# Side chains at the interface of a Methylophaga protein and a minibinder

An arginine on one target helix meets three acidic side chains of a 63-residue minibinder. The target is the P pilus assembly/Cpx signaling pathway, periplasmic inhibitor/zinc-resistance associated protein from Methylophaga.

Target sequence: MRKLFILLSMIPLAAVAMPSEEGAKQCADKHHHMKHKKGGDIPFYLRDMALTDTQKAQVKAMMEKRHADKKNSKSDYWENKKAIKEVTQAETLDEAALEQLIDESLAMKKEQSMARARFHHEMFNLLTAEQQQKLTEKMAKHKEKAHH

Starting binder: SSSEDIEFLLRAFEEARAAGMSDDEIYAYLKRLAKNLSPPVREIFEYADGDPEEAAYYLMASQ

Co-folded model of the target and the binder:
Amino acid sequence: MRKLFILLSMIPLAAVAMPSEEGAKQCADKHHHMKHKKGGDIPFYLRDMALTDTQKAQVKAMMEKRHADKKNSKSDYWENKKAIKEVTQAETLDEAALEQLIDESLAMKKEQSMARARFHHEMFNLLTAEQQQKLTEKMAKHKEKAHH
Amino acid sequence: SSSEDIEFLLRAFEEARAAGMSDDEIYAYLKRLAKNLSPPVREIFEYADGDPEEAAYYLMASQ
């Protein structure tokens, strides 16, 4: 719970964020540099799909939610890894504590995999059948080349 | 070209997995390699969010 306590607090961290949108010229040219999770651009793999404006809006919303969900779960992942390291480096190995921490790690990995699969399923289903075919063919190419 | 860059990173991904690198290590490795590659390939690492399996998905889908 103390994670945000350090608070990076201070605006110095905002200085890391470069308070200035320095000059309008930079804003104009570096618009996407200031967006740290923005899907202002559609992911590259979808740009040749001739998405409709409705599809583009759906993709952008899905990307934003995906990014937020991953960000929100990151601290739990890090805390779990830290706890496992501490148990492993202890003078006496607490087997029960270790087992519980590993079970938590596996549950997080399962949830991550489920979330990834659901996300790609939803993204796939907003495509037309023709767009879906093109994507499937692109992804199949890697397997063929890997057997070279 | 972006196609060559994609193939390069996908091979690096498979080799890193075969070498037993952790997910965090694989992601950082691919992102570092991508730094000198074409802009579309570099952009993948803005939305893969630390997940190398996601990065590989986007690379495969971008061919």
């Amino acid at each position: 719970m103390r994670k945000l306590f350090i608070l990076l607090s201070m605006i110095p961290l905002a200085a890391v964020a470069m308070p200035s949108e320095e000059g309008a010229k930079q804003c104009a040219d570096k618009h996407h540099h200031m967006k740290h999770k923005k899907g202002g651009d559609i992911p590259f793999y979808l740009r040749d799909m001739a998405l409709t404006d409705t599809q583009k809006a759906q993709v952008k919303a899905m990307m934003e939610k995906r990014h937020a969900d991953k960000k929100n779960s990151k601290s739990d992942y890090w805390e779990n890894k830290k706890a496992i390291k501490e148990v492993t480096q202890a003078e006496t190995l607490d087997e029960a504590a270790l087992e519980q921490l590993i079970d938590e790690s596996l549950a997080m990995k399962k949830e991550q995999s489920m979330a990834r699969a659901r996300f790609h399923h939803e993204m796939f289903n907003l495509l037309t059948a023709e767009q879906q075919q093109k994507l499937t063919e692109k992804m199949a190419k890697h397997k063929e080349k890997a057997h070279h | 070209s972006s196609s060559e860059d994609i193939e390069f990173l996908l091979r690096a991904f498979e080799e890193a997995r075969a070498a037993g690198m952790s997910d965090d290590e694989i992601y950082a490795y691919l992102k570092r390699l991508a730094k000198n590659l074409s802009p579309p390939v570099r952009e993948i690492f803005e939305y893969a969010d630390g997940d190398p399996e996601e990065a590989a998905y986007y690379l495969m889908a971008s061919q």

All structures and binding effects here are computed, not measured. Each variant is made from the best design so far, the incumbent. Mutations are always in the binder.

## Y47T + E54W + M60L

Tyr47 (helix 3) touches target Pro43 and Met63. On helix 4, Glu54 engages target Arg66, Arg116 and His120, and Met60 meets target Met139 and His142. Are these mutations deleterious to binding?

Prediction: Yes, severely. No reliable pose emerges. Losing an acid among basic residues may contribute, though no mutation is isolated.

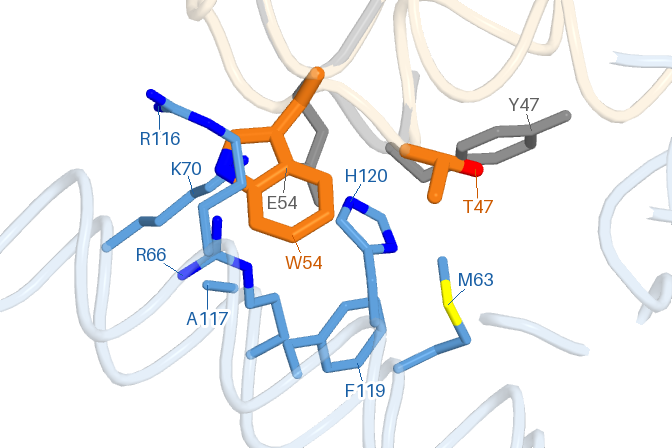
Y47T and E54W on the earlier pose, old side chains gray and new orange, with target Met63, Arg66 and Arg116 in blue. Each close-up shows one of several predicted models, with close polar atoms joined by dashes; the discussion ignores those that don't recur across predictions.

## A48P + D49L

The backbone of Ala48 (helix 3) hydrogen-bonds to target Lys70; loop residue Asp49 touches that lysine and hydrogen-bonds to target His67. With these mutations, would the binder be poorer?

Prediction: Yes, poorer. Pro48 touches target His67 and Leu49 target Lys70, but both hydrogen bonds disappear, a plausible cost.

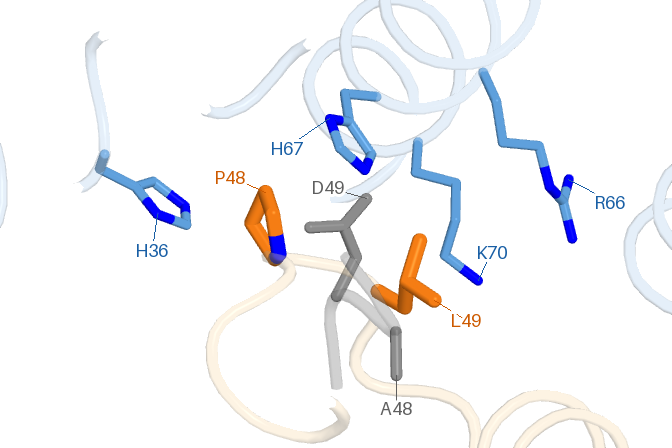
A48P and D49L beside target His67 and Lys70.

## Y58M + M60S + A61W

On helix 4, Tyr58 touches target Tyr45 and His120, Met60 target Met139 and His142, and Ala61 target Tyr45. Does binding go down after these mutations?

Prediction: Yes, sharply. The binder cannot be placed reliably. Tryptophan may crowd this face while the other replacements remove packing.

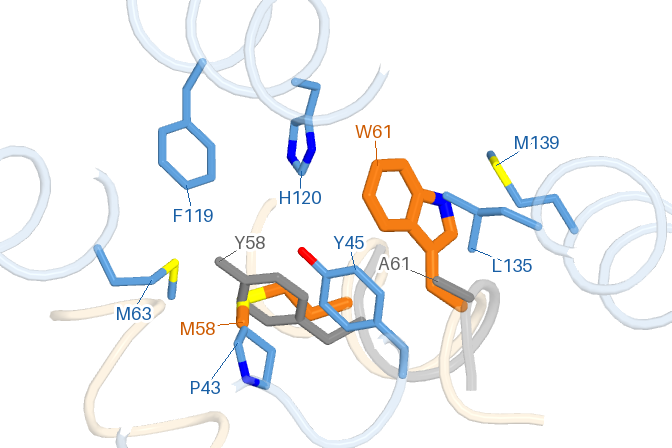
A61W and Y58M near target Tyr45, His120 and Met139.

## E14R + Q63S

Glu14 (helix 1) has no steady partner, while terminal Gln63 rests against target His142. Does this pair favor or disfavor binding?

Prediction: It favors binding and becomes the incumbent. In a shifted pose, Arg14 touches target His147, and Ser63 hydrogen-bonds to target His142 and the Lys138 backbone. The short hydroxyl side chain may suit this edge, but either mutation could be responsible.

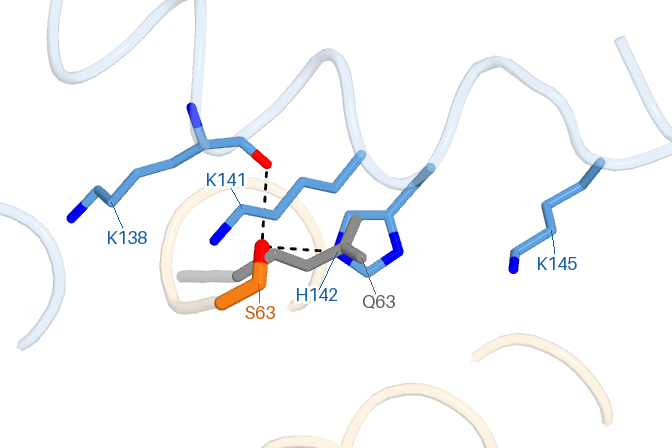
Q63S with target Lys138 and His142.

## E43L + Y57N + L59H

Glu43 (helix 3) forms a salt bridge with target Arg47. On helix 4, Tyr57 lies against target Tyr45, His120 and Met139, and Leu59 grazes target His142. Is this combination deleterious?

Prediction: Yes, highly. The binder sits differently, with Leu43 against target Phe44, Tyr45, Lys138 and Met139, and Asn57 and His59 unengaged. Losing the ring and salt bridge probably undermines the original arrangement.

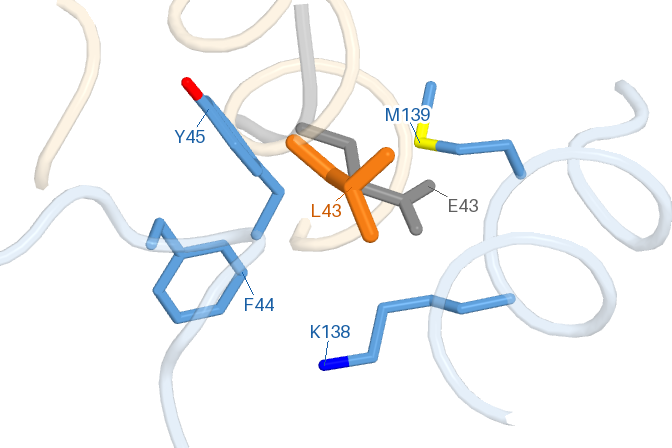
E43L near target Phe44 and Tyr45, with the old binder overlaid on the new pose.

## R14H + E53Q

Arg14 touches target His147, and Glu53 (helix 4) touches target Arg116. Suppose both mutations are present: is the binder poorer?

Prediction: Yes, poorer. His14 lacks a steady partner, while Gln53 still meets the arginine. The pose shifts, breaking the salt bridge from binder Asp23 to target Lys109, which may contribute.

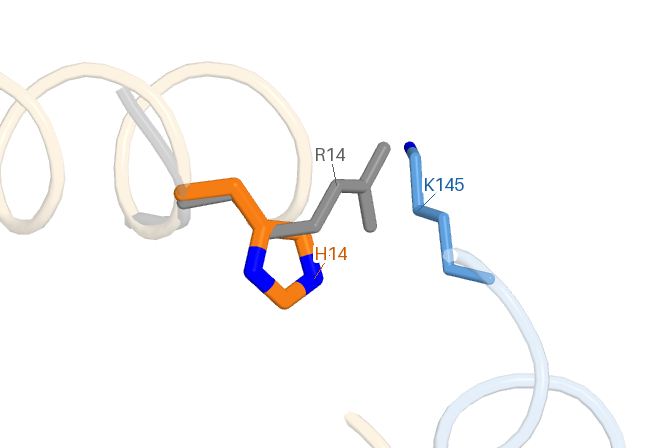
R14H near target Lys145, with the old binder overlaid on the new pose.

## R17H + E53Q

Arg17 (helix 1) makes no lasting contact; Glu53 adjoins target Arg116. Does binding fall with this pair?

Prediction: Yes, steeply. His17 stays unengaged and Gln53 keeps its contact, but the shifted pose again loses binder Asp23's salt bridge. Both E53Q variants suffer, suggesting that this charge matters, although neither isolates it.

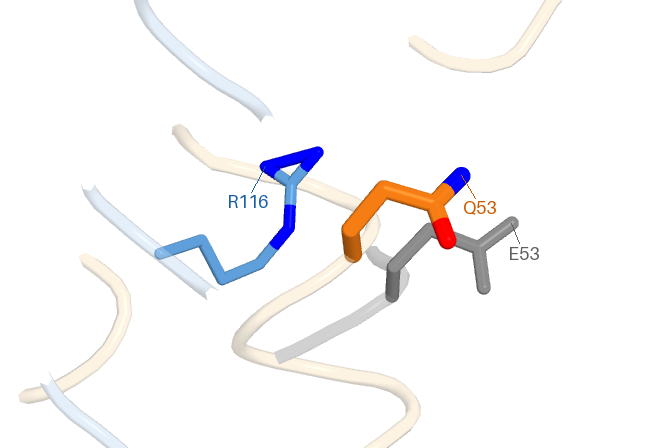
E53Q beside target Arg116.

## L10Y + E46Y + D51Q

Leu10 (helix 1) touches target His142, and Glu46 (helix 3) has no steady partner. Loop residue Asp51 pairs with target Arg116 and hydrogen-bonds to target Gln112. Do these mutations favor or disfavor binding?

Prediction: They strongly disfavor it, leaving no dependable pose. Added bulk or lost charge could be responsible.

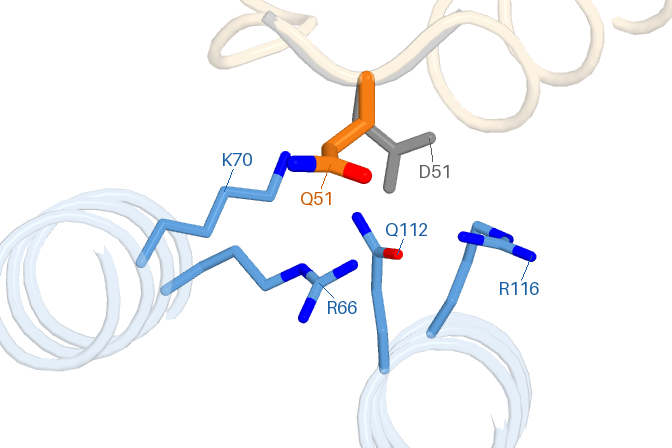
D51Q on the earlier pose, near target Gln112 and Arg116.

## Y47H + D49Q + D51Q

Tyr47 contacts target Pro43, Met63 and the Phe44 backbone. Asp49 engages target His67 and Lys70, and Asp51 target Gln112 and Arg116. Is replacing all three deleterious?

Prediction: No, it is about neutral, and the incumbent stays. His47 touches target Met63, Gln49 meets target Arg66 and Lys70, and Gln51 hydrogen-bonds to target Arg116. New polar contacts in the shifted pose may offset the lost salt bridge.

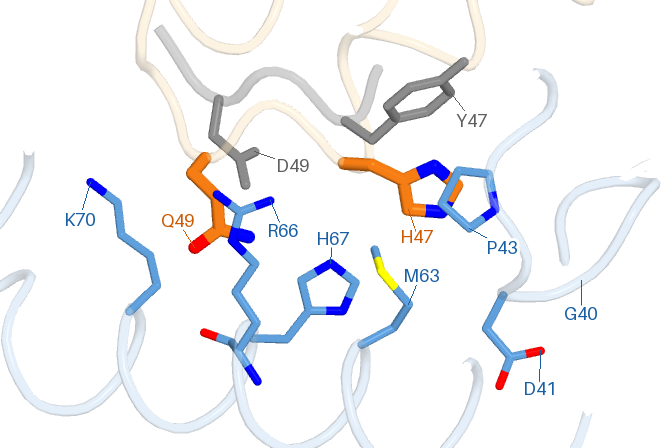
Y47H and D49Q near target Met63, Arg66 and Lys70.

## K31W + Y47V

Lys31 (helix 2) has no steady contact, whereas Tyr47 spans target Pro43 and Met63. Would these mutations make a poorer binder?

Prediction: Yes, a far poorer one. The pose shifts, Trp31 finds no partner, and Val47 only brushes target Met63, His67 and Lys70. Valine is probably too short to replace the ring.

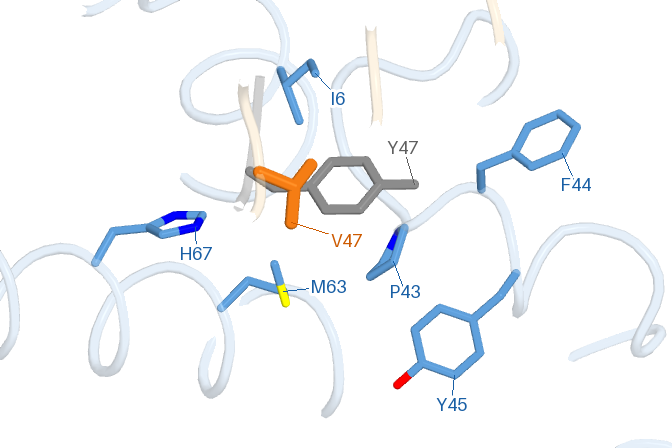
Y47V near target Pro43, Met63 and His67.

## Y47F + E53L + A61Y

Tyr47 hydrogen-bonds to the target's Phe44 backbone, Glu53 meets target Arg116, and Ala61 fits against target Tyr45, Lys138 and Met139. Does binding drop after these mutations?

Prediction: Yes, greatly. No trustworthy pose results. The missing hydroxyl, lost charge and crowding at binder position 61 are all possible causes.

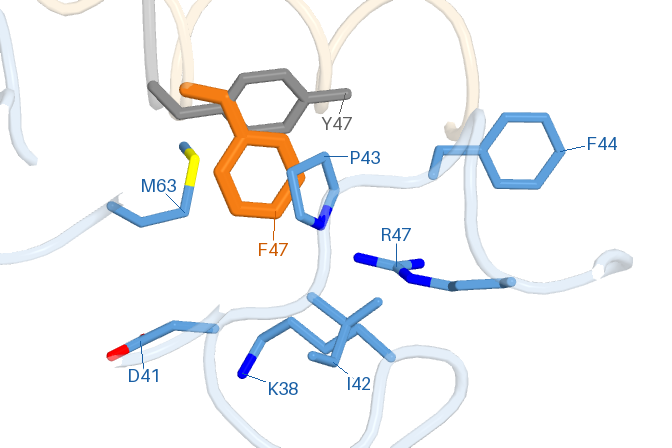
Y47F on the earlier pose, near target Pro43, Phe44 and Met63.

## I6H + E7W + L59Q

Ile6 and Glu7 (helix 1) and Leu59 only graze target His142. Does this set favor or disfavor binding?

Prediction: It disfavors binding heavily, and the pose is uncertain. Such faint contacts do not explain the result; polar replacements might disturb the binder's own packing.

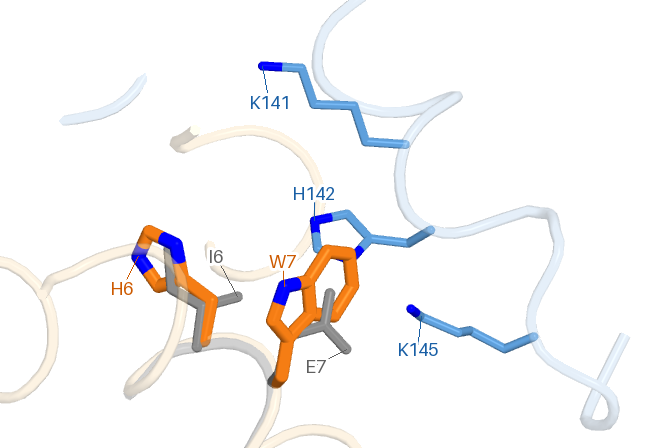
E7W and I6H on the earlier pose, near target His142 and Lys145.

## S2L + E46K + D49E

Ser2 (helix 1) and Glu46 lack steady partners; Asp49 engages target His67 and Lys70. Are these mutations deleterious?

Prediction: No, they are advantageous, and this variant becomes the incumbent. The pose shifts, Leu2 reaches target Phe44, Glu49 preserves the aspartate's contacts, and Lys46 remains unengaged. Hydrophobic cover for the phenylalanine may help, though its share is unknown.

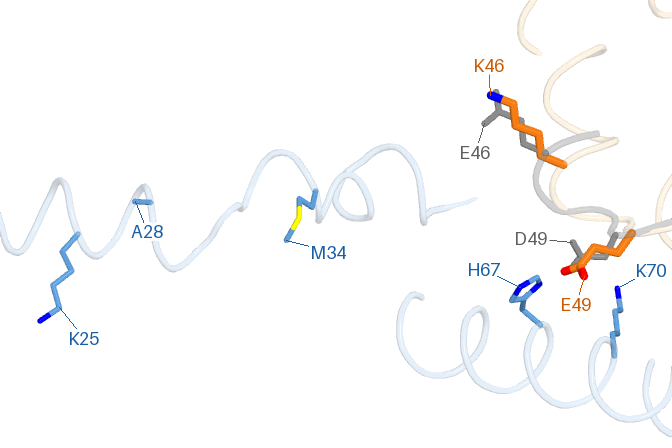
D49E and E46K with target His67 and Lys70.

## E53D + L59E

Glu53 lies against target Arg116, and Leu59 skims target His142. Suppose both are mutated: is the binder poorer?

Prediction: Yes, much poorer, with no reliable placement. Aspartate may be too short, or a charge replacing leucine may destabilize the binder.

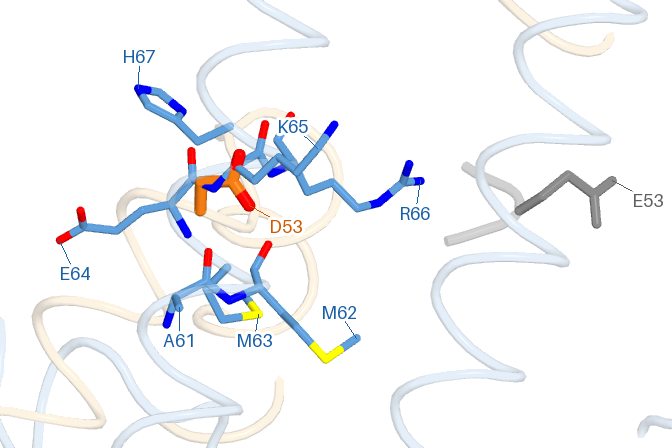
E53D on the earlier pose, with target Met63, Arg66 and His67.

## E43D + Y58M

Glu43 pairs with target Arg47, and Tyr58 touches target Tyr45 and His120. Does binding decline with these mutations?

Prediction: Yes, it declines. Asp43 loses the salt bridge, and Met58 keeps only target Tyr45. The acid's reach, the ring's breadth or both seem to matter.

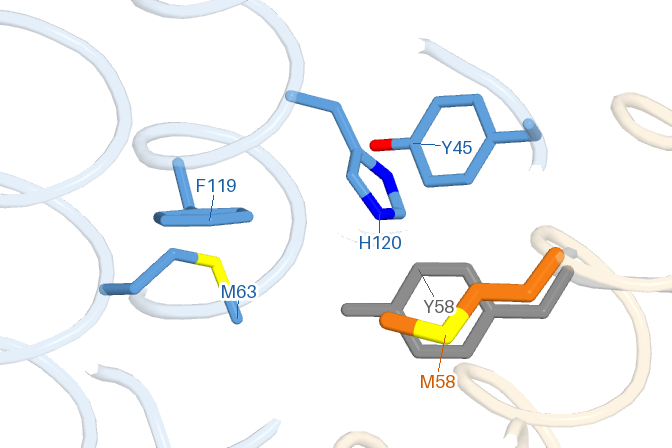
Y58M near target Tyr45 and His120.

## L2F + E43H + S62V

Leu2 and Ser62 (helix 4) touch target Phe44, while Glu43 pairs with target Arg47. Is binding favored or disfavored by this set?

Prediction: Strongly disfavored. Phe2 and His43 scarcely reach those partners, although Val62 touches target Phe44 and Tyr45. The lost salt bridge and leucine packing probably outweigh that addition.

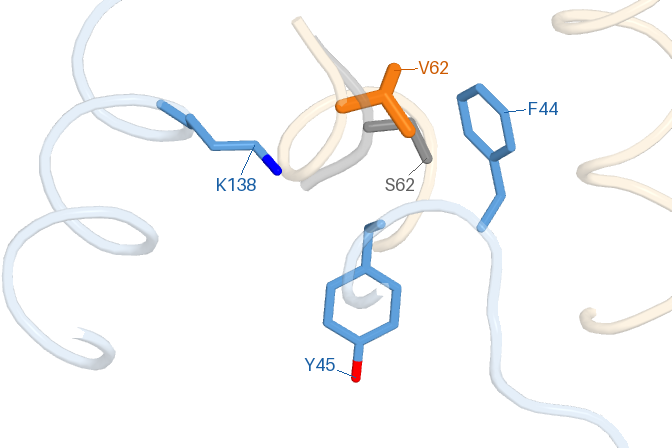
S62V near target Phe44, Tyr45 and Lys138.

## L10N + E49Q + L59S

Leu10 rests on target His142, which Leu59 grazes, and Glu49 engages target His67 and Lys70. Is this combination deleterious?

Prediction: Yes, severely, and no credible pose emerges. Replacing two leucines with polar residues may loosen the binder's fold.

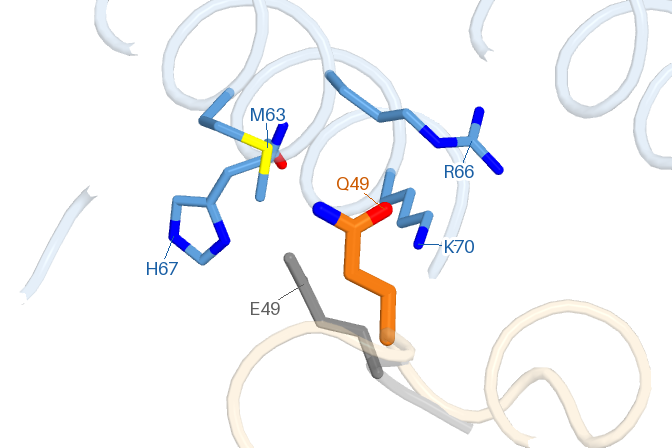
E49Q on the earlier pose, near target His67 and Lys70.

## What this target wants

The best design carries E14R + Q63S and S2L + E46K + D49E, and is predicted to bind far better than the start.

Final binder: SLSEDIEFLLRAFREARAAGMSDDEIYAYLKRLAKNLSPPVREIFKYAEGDPEEAAYYLMASS

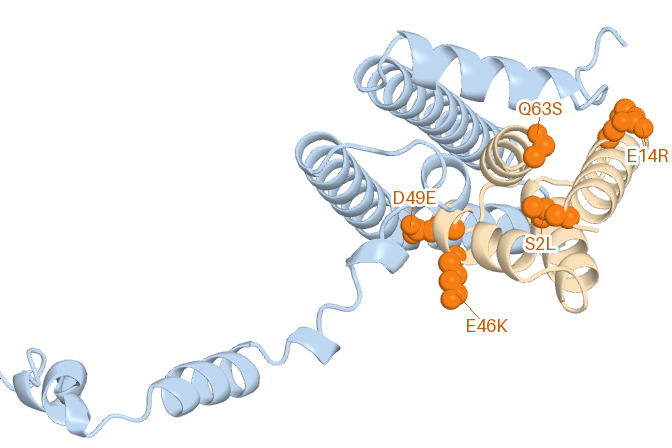
The final complex, target pale blue and binder pale orange, with side chains that differ from the start as orange spheres.

The predictions favor acids facing the target's basic residues: binder Asp23 at Lys109, Glu43 at Arg47, Glu54 at Arg66, and Asp51 and Glu53 at Arg116. They also favor binder Tyr47 against target Pro43 and Met63, and Tyr57, Tyr58 and a small Ala61 around target Tyr45. At the edges, the preferred binder places hydrophobic Leu2 on target Phe44, with Glu49 and Ser63 hydrogen-bonding to target His67 and His142, respectively.

Polar replacements at binder positions 47, 49 and 51 are tolerated together. The predictions disfavor variants that remove the interface rings, enlarge Ala61, replace Glu43 or Glu53, or make Leu59 polar. Because the mutations come in groups, each single-position preference remains an inference.